A tyrosine in a loop, just past a helix bearing two glutamates, was the landmark of this site on the iron-containing alcohol dehydrogenase of Clostridium butyricum. The binder was a 125-residue nanobody (VHH), numbered sequentially along its chain, as was the target.

Target sequence (possibly one domain of the enzyme): MLQQVEIKKLSNHTKNLGKSIFIVASPNGIKRTQSVIEESFYDTEKKLVFEAFNGECSKKEIDRLRQNLRENVCDIVIGIGGGKIFDTVKAVAYYEGIPVVR

Starting nanobody: EVQLLESGGGLVQPGGSLRLSCAASGRTSDTLAMGWFRQAPGKGREFVATIFWSSGSAYYGDSVKGRFTISRDNSKNTAYLQMNSLRAEDTAVYYCAAKLPGGTKITDPNYYDYWGQGTQVTVSS

The two are predicted to dock like this:
Amino acid sequence: MLQQVEIKKLSNHTKNLGKSIFIVASPNGIKRTQSVIEESFYDTEKKLVFEAFNGECSKKEIDRLRQNLRENVCDIVIGIGGGKIFDTVKAVAYYEGIPVVR
Amino acid sequence: EVQLLESGGGLVQPGGSLRLSCAASGRTSDTLAMGWFRQAPGKGREFVATIFWSSGSAYYGDSVKGRFTISRDNSKNTAYLQMNSLRAEDTAVYYCAAKLPGGTKITDPNYYDYWGQGTQVTVSS
Repeated sequence: MLQQVEIKKLSNHTKNLGKSIFIVASPNGIKRTQSVIEESFYDTEKKLVFEAFNGECSKKEIDRLRQNLRENVCDIVIGIGGGKIFDTVKAVAYYEGIPVVR
Repeated sequence: EVQLLESGGGLVQPGGSLRLSCAASGRTSDTLAMGWFRQAPGKGREFVATIFWSSGSAYYGDSVKGRFTISRDNSKNTAYLQMNSLRAEDTAVYYCAAKLPGGTKITDPNYYDYWGQGTQVTVSS
């Protein structure tokens, strides 16, 4: 069972995890949350990469996200949103052997 | 790309005030924050202040807290730095910087994506 985390406190819940964070959300989810999330990390030495989820938990989407994650050298995955996003990011994290946070 | 144009630097007496402006142009819609760094001769760039564009939250370096105020005008894509009670140690080239999403530490110049050319501020008797 994944623990839900307040967006404002995301930096605290990732403090001891990775240095480069891959964040997956719907396009509207990114618009809604990106500024708050980026500001919450203002005093950390972390890299944040936001990538839009295409709406379907499919092998094609998982592979696309894995490639983007590798190109940006991210070492932790965060999903923001509903069950399809969480299923997708769990698969990405599993295949890449890295932590996942909800 | 984002272009940054600073103005407002100059010579001022100790205890005086200056107001710096940094006008942003180009593709500014993704700008997360804008800030100021300063560099005195023979020193590295020191964090002065940053303001987050959406929230209006402002953050300051310890050496300028209480004396400097950063603000923004979203309609003009411009950040301002009001510098009061200026001291000789405030003498430096002041650089405006814009931060896009992706890097997070606001006190580290490496996390800023675009930079202005700098404007000289000199505090002298």

The site ran from the target's helix (Gln34 to Phe41) through the loop (Tyr42 to Lys46) into a strand (Lys47 and Leu48). Each variant was made from the best design so far, called the reference, and compared with it. All structures and outcomes here were computed, and none was measured in an experiment.

## Variant 1: T104I

The binder's Thr104, in CDR3, hydrogen-bonded to the target's Thr44 and Phe41 backbone, and packed against Phe41 and Leu48. Scoring placed T104I below the reference in predicted binding. No reliable pose emerged. Isoleucine keeps threonine's branching but lacks its hydroxyl, which probably helped anchor the loop.

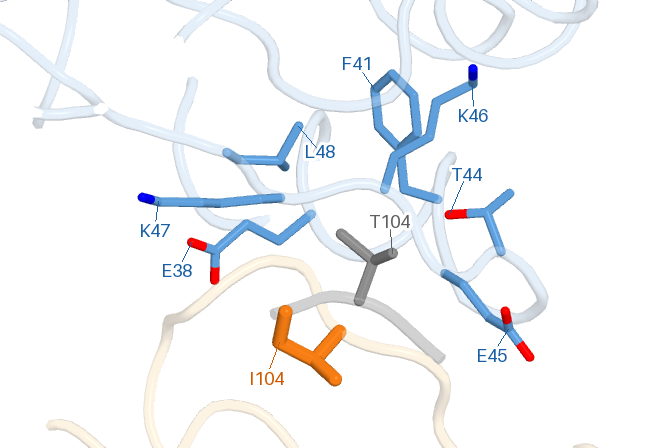
T104I near the target's Phe41, Thr44 and Leu48, with the old side chain gray, the new one orange and target residues blue. The close-ups each come from a single predicted structure, whose polar contacts are dashed; the text counts only contacts that most of the models share.

## Variant 2: G102R

Gly102 in CDR3 used its backbone to hydrogen-bond with the target's Glu38 and the backbone of Leu48. Compared with the reference, G102R showed a predicted loss of affinity. Its placement was uncertain. Arginine could in principle pair with Glu38, but so close an approach may leave no room for it.

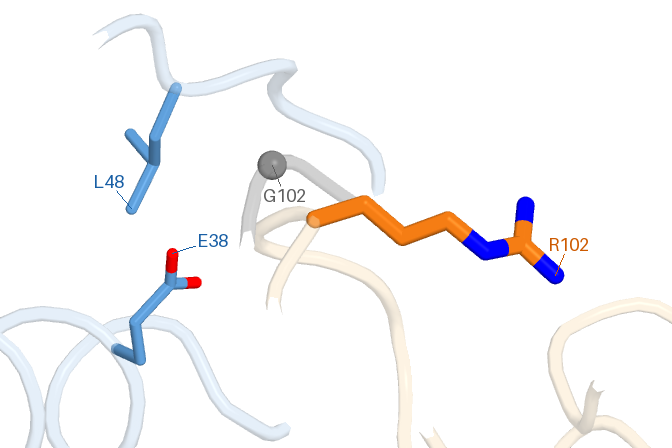
G102R with the target's Glu38 and Leu48.

## Variant 3: G102A

G102A added only a methyl group to the same glycine between the target's Glu38 and Leu48. The model expected diminished binding and settled on no clear pose. Either the space was very tight, it seemed, or the loop needed a backbone conformation that favors glycine.

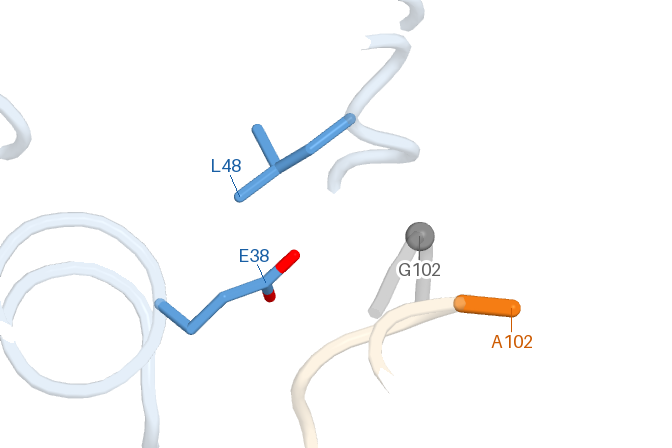
G102A beside Glu38 and Leu48 of the target.

## Variant 4: G102L

Leucine was next tried in place of Gly102, the backbone partner of the target's Glu38 and Leu48. Under G102L, predicted affinity went down, again without a trustworthy pose. Charged, small and hydrophobic replacements had all fared worse, suggesting that having any side chain was the problem.

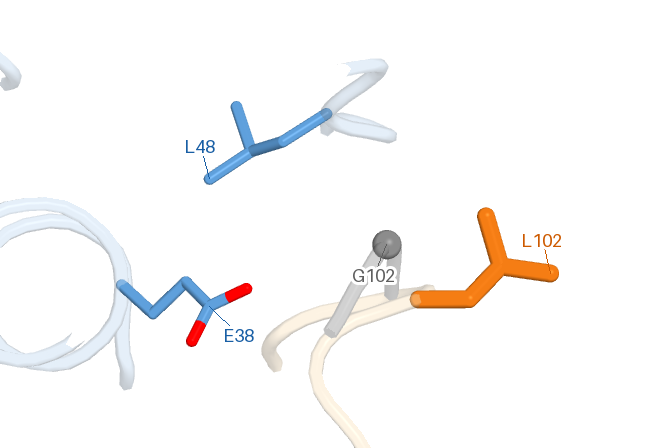
G102L and the target residues Glu38 and Leu48.

## Variant 5: S55D

Ser55 in CDR2 hydrogen-bonded to the target's Glu39. The prediction put S55D far below the reference, and the complex could not be modelled with confidence. Aspartate likely replaced a hydrogen-bond donor with a charge that repelled the glutamate.

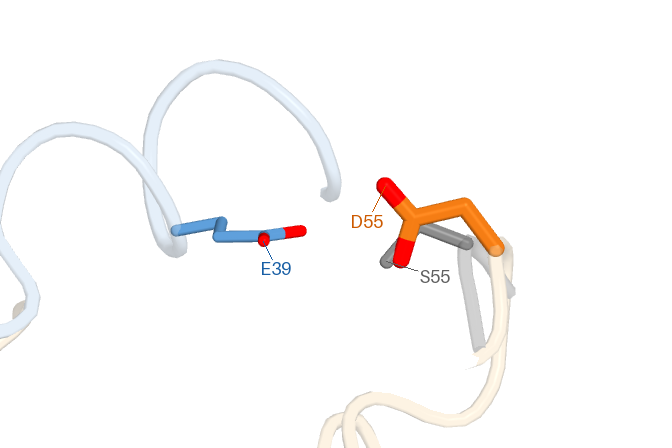
S55D laid onto the earlier design's pose, with the target's Glu39.

## Variant 6: F52H

Phe52 in CDR2 rested against the target's Glu39 and Tyr42. Relative to the reference, the binder carrying F52H lost predicted affinity. No dependable pose was found. Histidine's smaller, more polar ring may cover this surface less well.

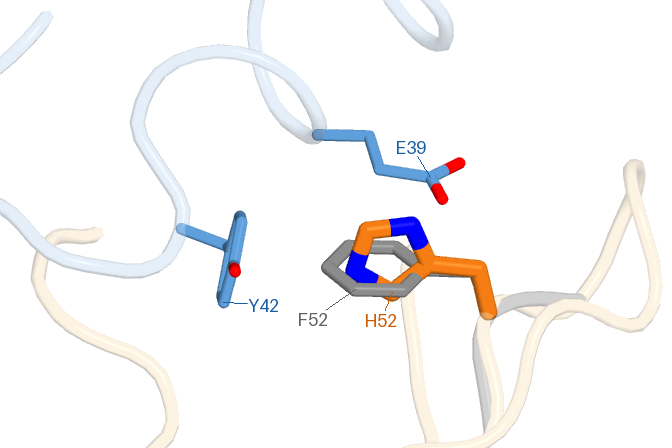
F52H overlaid on the earlier design's pose, near the target's Glu39 and Tyr42.

## Variant 7: K105V

Lys105 in CDR3 formed a salt bridge with the target's Glu45, lay against Thr44 and Glu45, and made a backbone hydrogen bond with Thr44. Given K105V, binding was expected to weaken. The pose was left in doubt. Valine has neither the charge nor the reach that presumably suited this acidic loop.

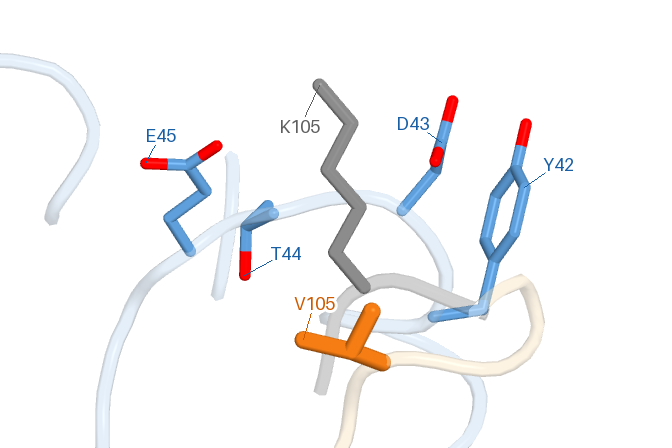
K105V beside the target's Asp43, Thr44 and Glu45.

## Variant 8: S55K

S55K put a positive charge on the CDR2 position whose serine hydrogen-bonded to the target's Glu39. Modelled affinity fell, and no firm pose resulted. The loss was milder than with aspartate, consistent with charge playing a part, but a short hydroxyl apparently fitted better than either.

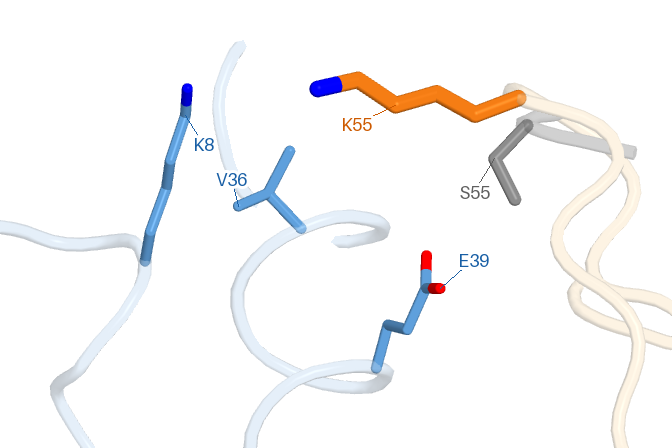
S55K with the target's Lys8, Val36 and Glu39.

## Variant 9: S57A

Ser57 was another CDR2 hydrogen-bond partner of the target's Glu39. S57A ranked below the reference in predicted binding, with an uncertain placement. Since alanine is serine without the hydroxyl, the missing hydrogen bond was the likeliest cause.

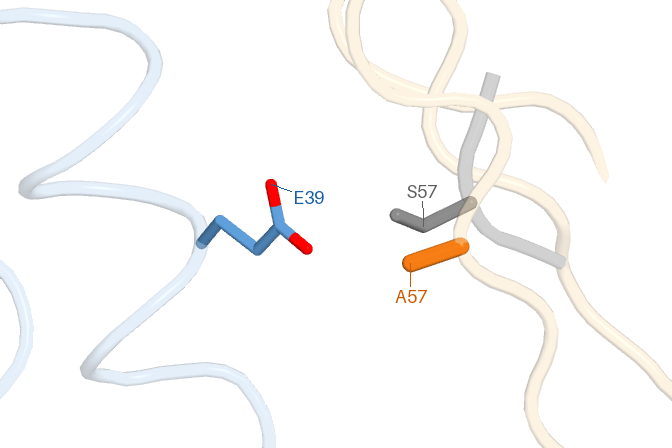
S57A next to the target's Glu39.

## Variant 10: I106K

Ile106 in CDR3 packed against the target's Tyr42, and their backbones shared a hydrogen bond. Against the reference, I106K showed a large predicted loss of affinity. The model could not place it reliably. A flexible, charged lysine was probably a poor substitute for compact hydrophobic contact with the ring.

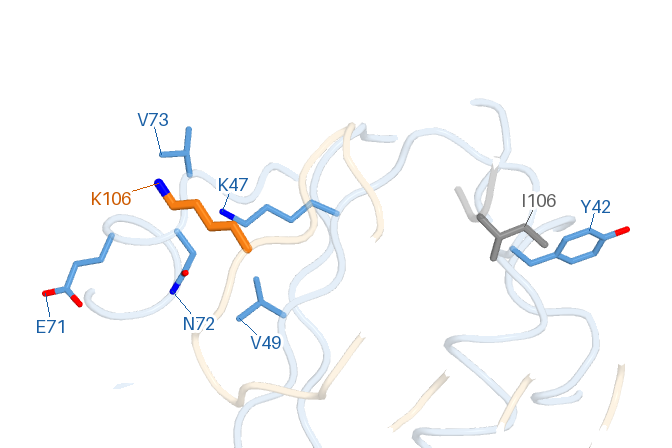
I106K laid onto the earlier design's pose, with target residues including Tyr42, Lys47 and Glu71.

## Variant 11: Y59M

Tyr59 in CDR2 both hydrogen-bonded to the target's Glu39 and leaned on Tyr42. With Y59M, the model expected greatly diminished binding and gave no convincing pose. Methionine removed the hydroxyl and the aromatic ring together, so their contributions could not be separated.

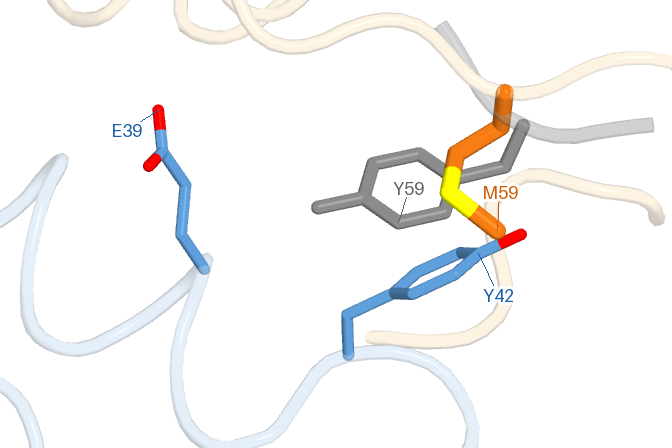
Y59M with the target's Glu39 and Tyr42.

## Variant 12: D108N

Asp108 in CDR3 sat close to the target's Glu45, two negative charges side by side. Under D108N, predicted affinity rose sharply, and this variant became the reference. Asn108 hydrogen-bonded to Glu45, as did the binder's Tyr111, while Thr104 gained packing against the target's Lys46. The neutral amide likely relieved the repulsion with little change in shape.

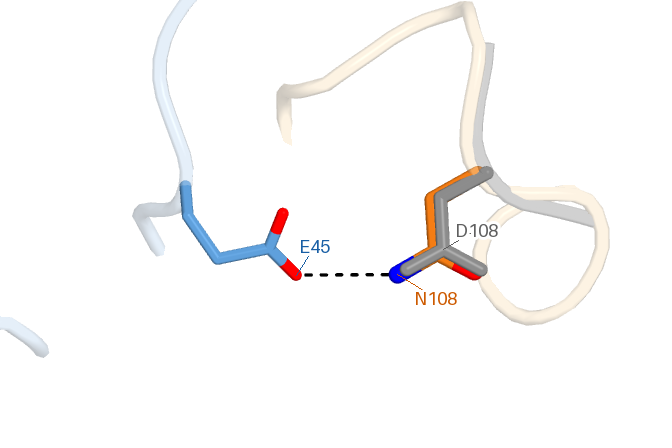
D108N beside the target's Glu45.

## Variant 13: F52L

With Asn108 in place, F52L replaced the CDR2 phenylalanine that lay against the target's Glu39 and Tyr42. Its predicted binding fell far below that of the reference, and its pose was unresolved. Leucine is hydrophobic but not flat, so together with the histidine result this pointed to a need for a broad, nonpolar ring.

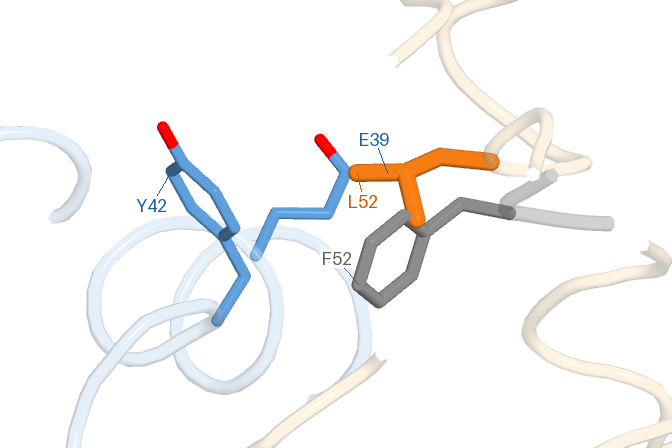
F52L near the target's Glu39 and Tyr42.

## Variant 14: T104I with Asn108

In this reference, Thr104 hydrogen-bonded to the backbone of the target's Phe41, Thr44 and Lys46, and packed against Phe41, Lys46 and Leu48. By comparison, T104I showed a loss of computed affinity. Ile104 kept only a backbone-to-backbone bond with Lys46. The binder's Gly103 gained a hydrogen bond to Glu38, but Asn108 and Tyr111 lost theirs to Glu45, and Lys105 no longer packed against Thr44. The hydroxyl seemed to position the surrounding loop as well.

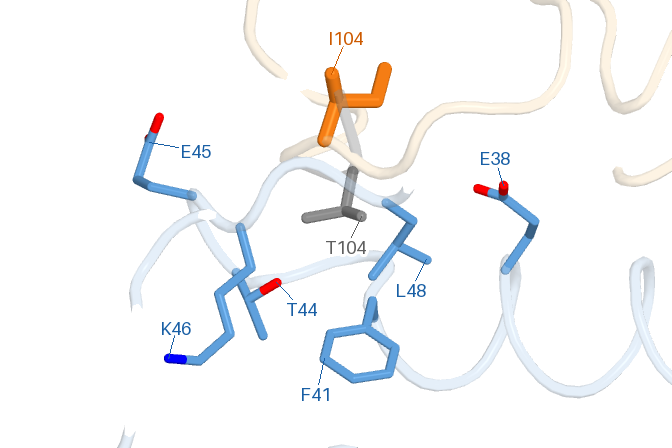
T104I among the target's Phe41, Thr44, Lys46 and Leu48.

## Variant 15: I106Y

I106Y introduced an aromatic ring where the binder's isoleucine met the target's Tyr42 through both side chain and backbone. The model expected much weaker binding and offered no secure pose. Tyrosine may have been too bulky; like lysine, it is longer and more polar than isoleucine.

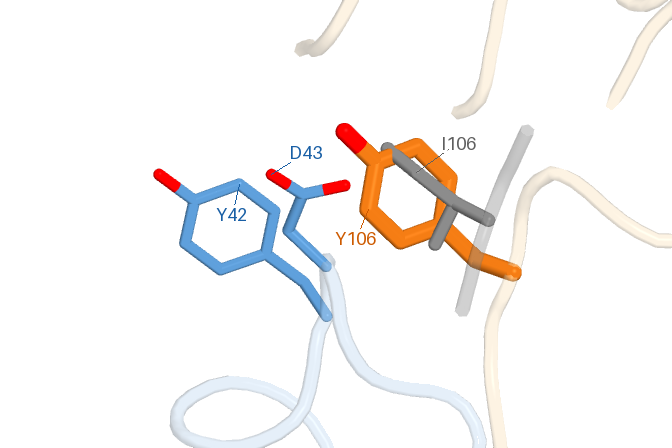
I106Y with the target's Tyr42 and Asp43.

## Variant 16: L32A

Leu32 in CDR1 lay against Ser35 and Glu38 on the target's helix. Under L32A, predicted affinity dropped steeply. Ala32 made no lasting contact, Thr104 lost its backbone-to-backbone bond with the target's Lys46, and Asn108 lost its bond to Glu45. A new salt bridge from the binder's Lys99 to Glu38 and a hydrogen bond from Thr104 to Thr44 did not compensate. Leucine probably braced the nanobody against the helix.

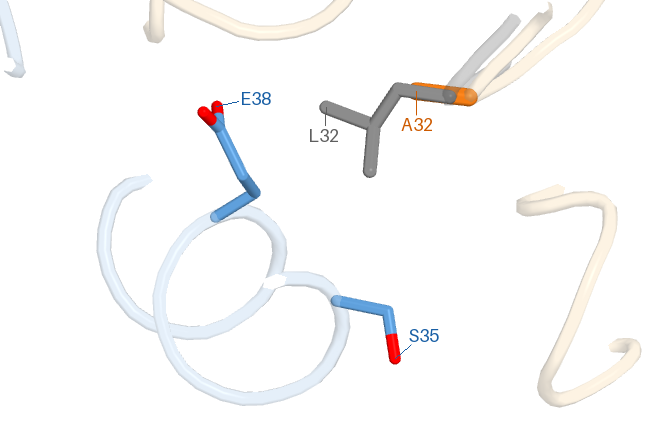
L32A beside the target's Ser35 and Glu38.

## Variant 17: K105M

In the current reference, the binder's Lys105 packed against the target's Thr44 and Glu45 and bonded to the Thr44 backbone, without a salt bridge. Scoring put K105M below the reference in predicted binding. Met105 kept those contacts and reached Asp43. The binder's Gly103 gained a hydrogen bond to Glu38, while Thr104 lost one to the Phe41 backbone. As with valine, removing a positive charge near an acidic loop may have been the cost.

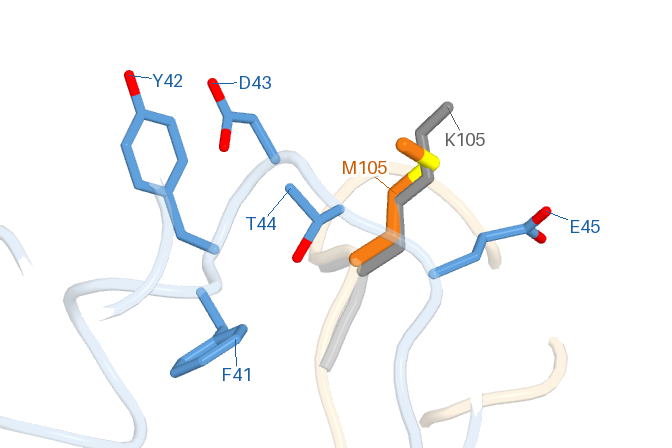
K105M along the target's Asp43, Thr44 and Glu45.

## Variant 18: G103Y

Gly103 in CDR3 only grazed the target's Lys46 and Lys47. Compared with the reference, G103Y showed a predicted gain in affinity, and it was carried forward with Asn108. Tyr103 packed against Lys47, and Thr104 gained a hydrogen bond to Thr44, although Asn108 lost its bond to Glu45. The ring likely filled unused space along the lysine's hydrocarbon stem.

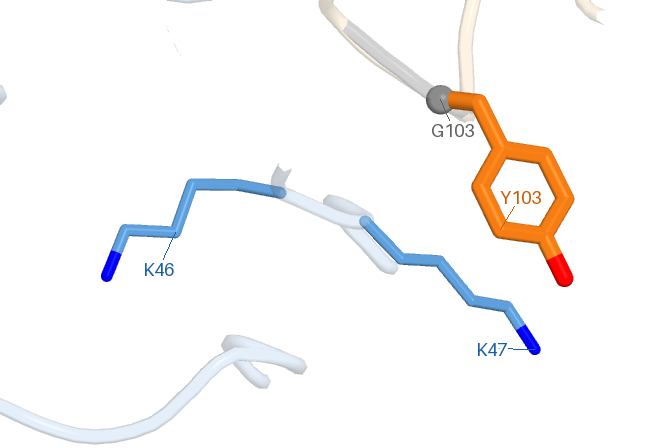
G103Y with the target's Lys46 and Lys47.

## Variant 19: P101I

Pro101 in CDR3 sat against the target's Gln34 and Glu38. Given P101I, the model expected poorer binding. Ile101 kept both contacts and added the target's Phe50, and the binder's Lys99 formed a salt bridge with Glu38. The contacts did not explain the loss, though proline's rigidity may have helped shape the loop.

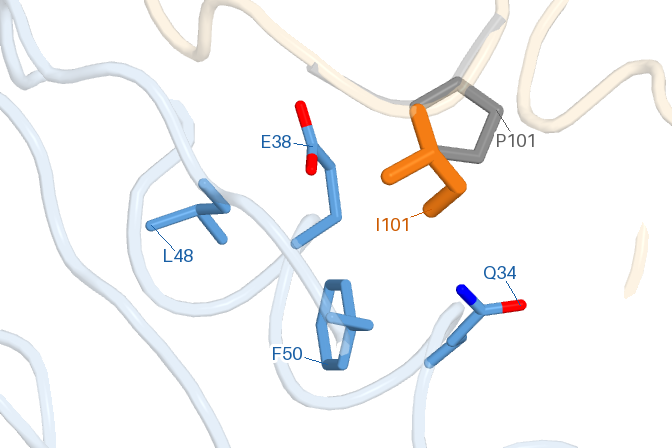
P101I near the target's Gln34, Glu38 and Phe50.

## What the target wanted

The best design carried D108N and G103Y. It was predicted to bind far better than the starting nanobody, with a confidently modelled interface.

Final nanobody: EVQLLESGGGLVQPGGSLRLSCAASGRTSDTLAMGWFRQAPGKGREFVATIFWSSGSAYYGDSVKGRFTISRDNSKNTAYLQMNSLRAEDTAVYYCAAKLPGYTKITNPNYYDYWGQGTQVTVSS

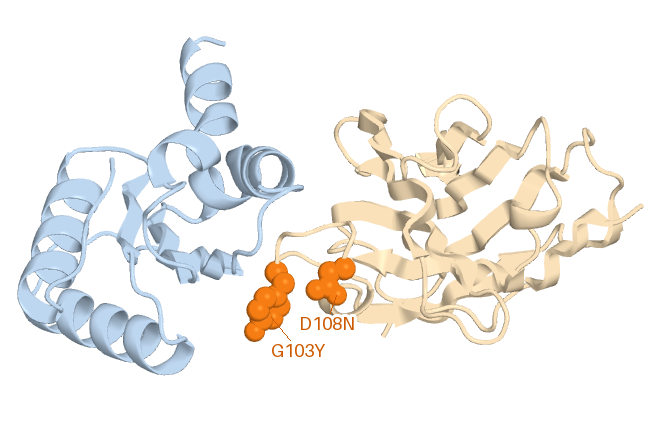
The final complex, with the target pale blue, the binder pale orange and the side chains changed from the start as orange spheres.

On the target's helix, the predictions favored hydroxyls around Glu39, supplied by the binder's Ser55, Ser57 and Tyr59, with Leu32 and Pro101 resting near Glu38. At the target's Tyr42, they favored the nonpolar ring of Phe52 and the compact side chain of Ile106.

Along the target's loop and strand, they favored a CDR3 held by backbone hydrogen bonds, with glycine at 102, an aromatic ring at 103 against Lys47, and threonine at 104. Near the acidic Asp43 and Glu45, they preferred lysine at 105, which formed a salt bridge with Asp43 in the final model, and neutral asparagine at 108. Asn108 made no direct hydrogen bond there, so its value probably lay in removing a charge.

The predictions argued against acidic side chains facing Glu39 or Glu45, any side chain at binder position 102, loss of the interface hydroxyls, and shrinking Leu32 or Phe52. They favored added bulk at 103, where the binder had scarcely met the target, but not at 102 or 106, where it already fitted closely.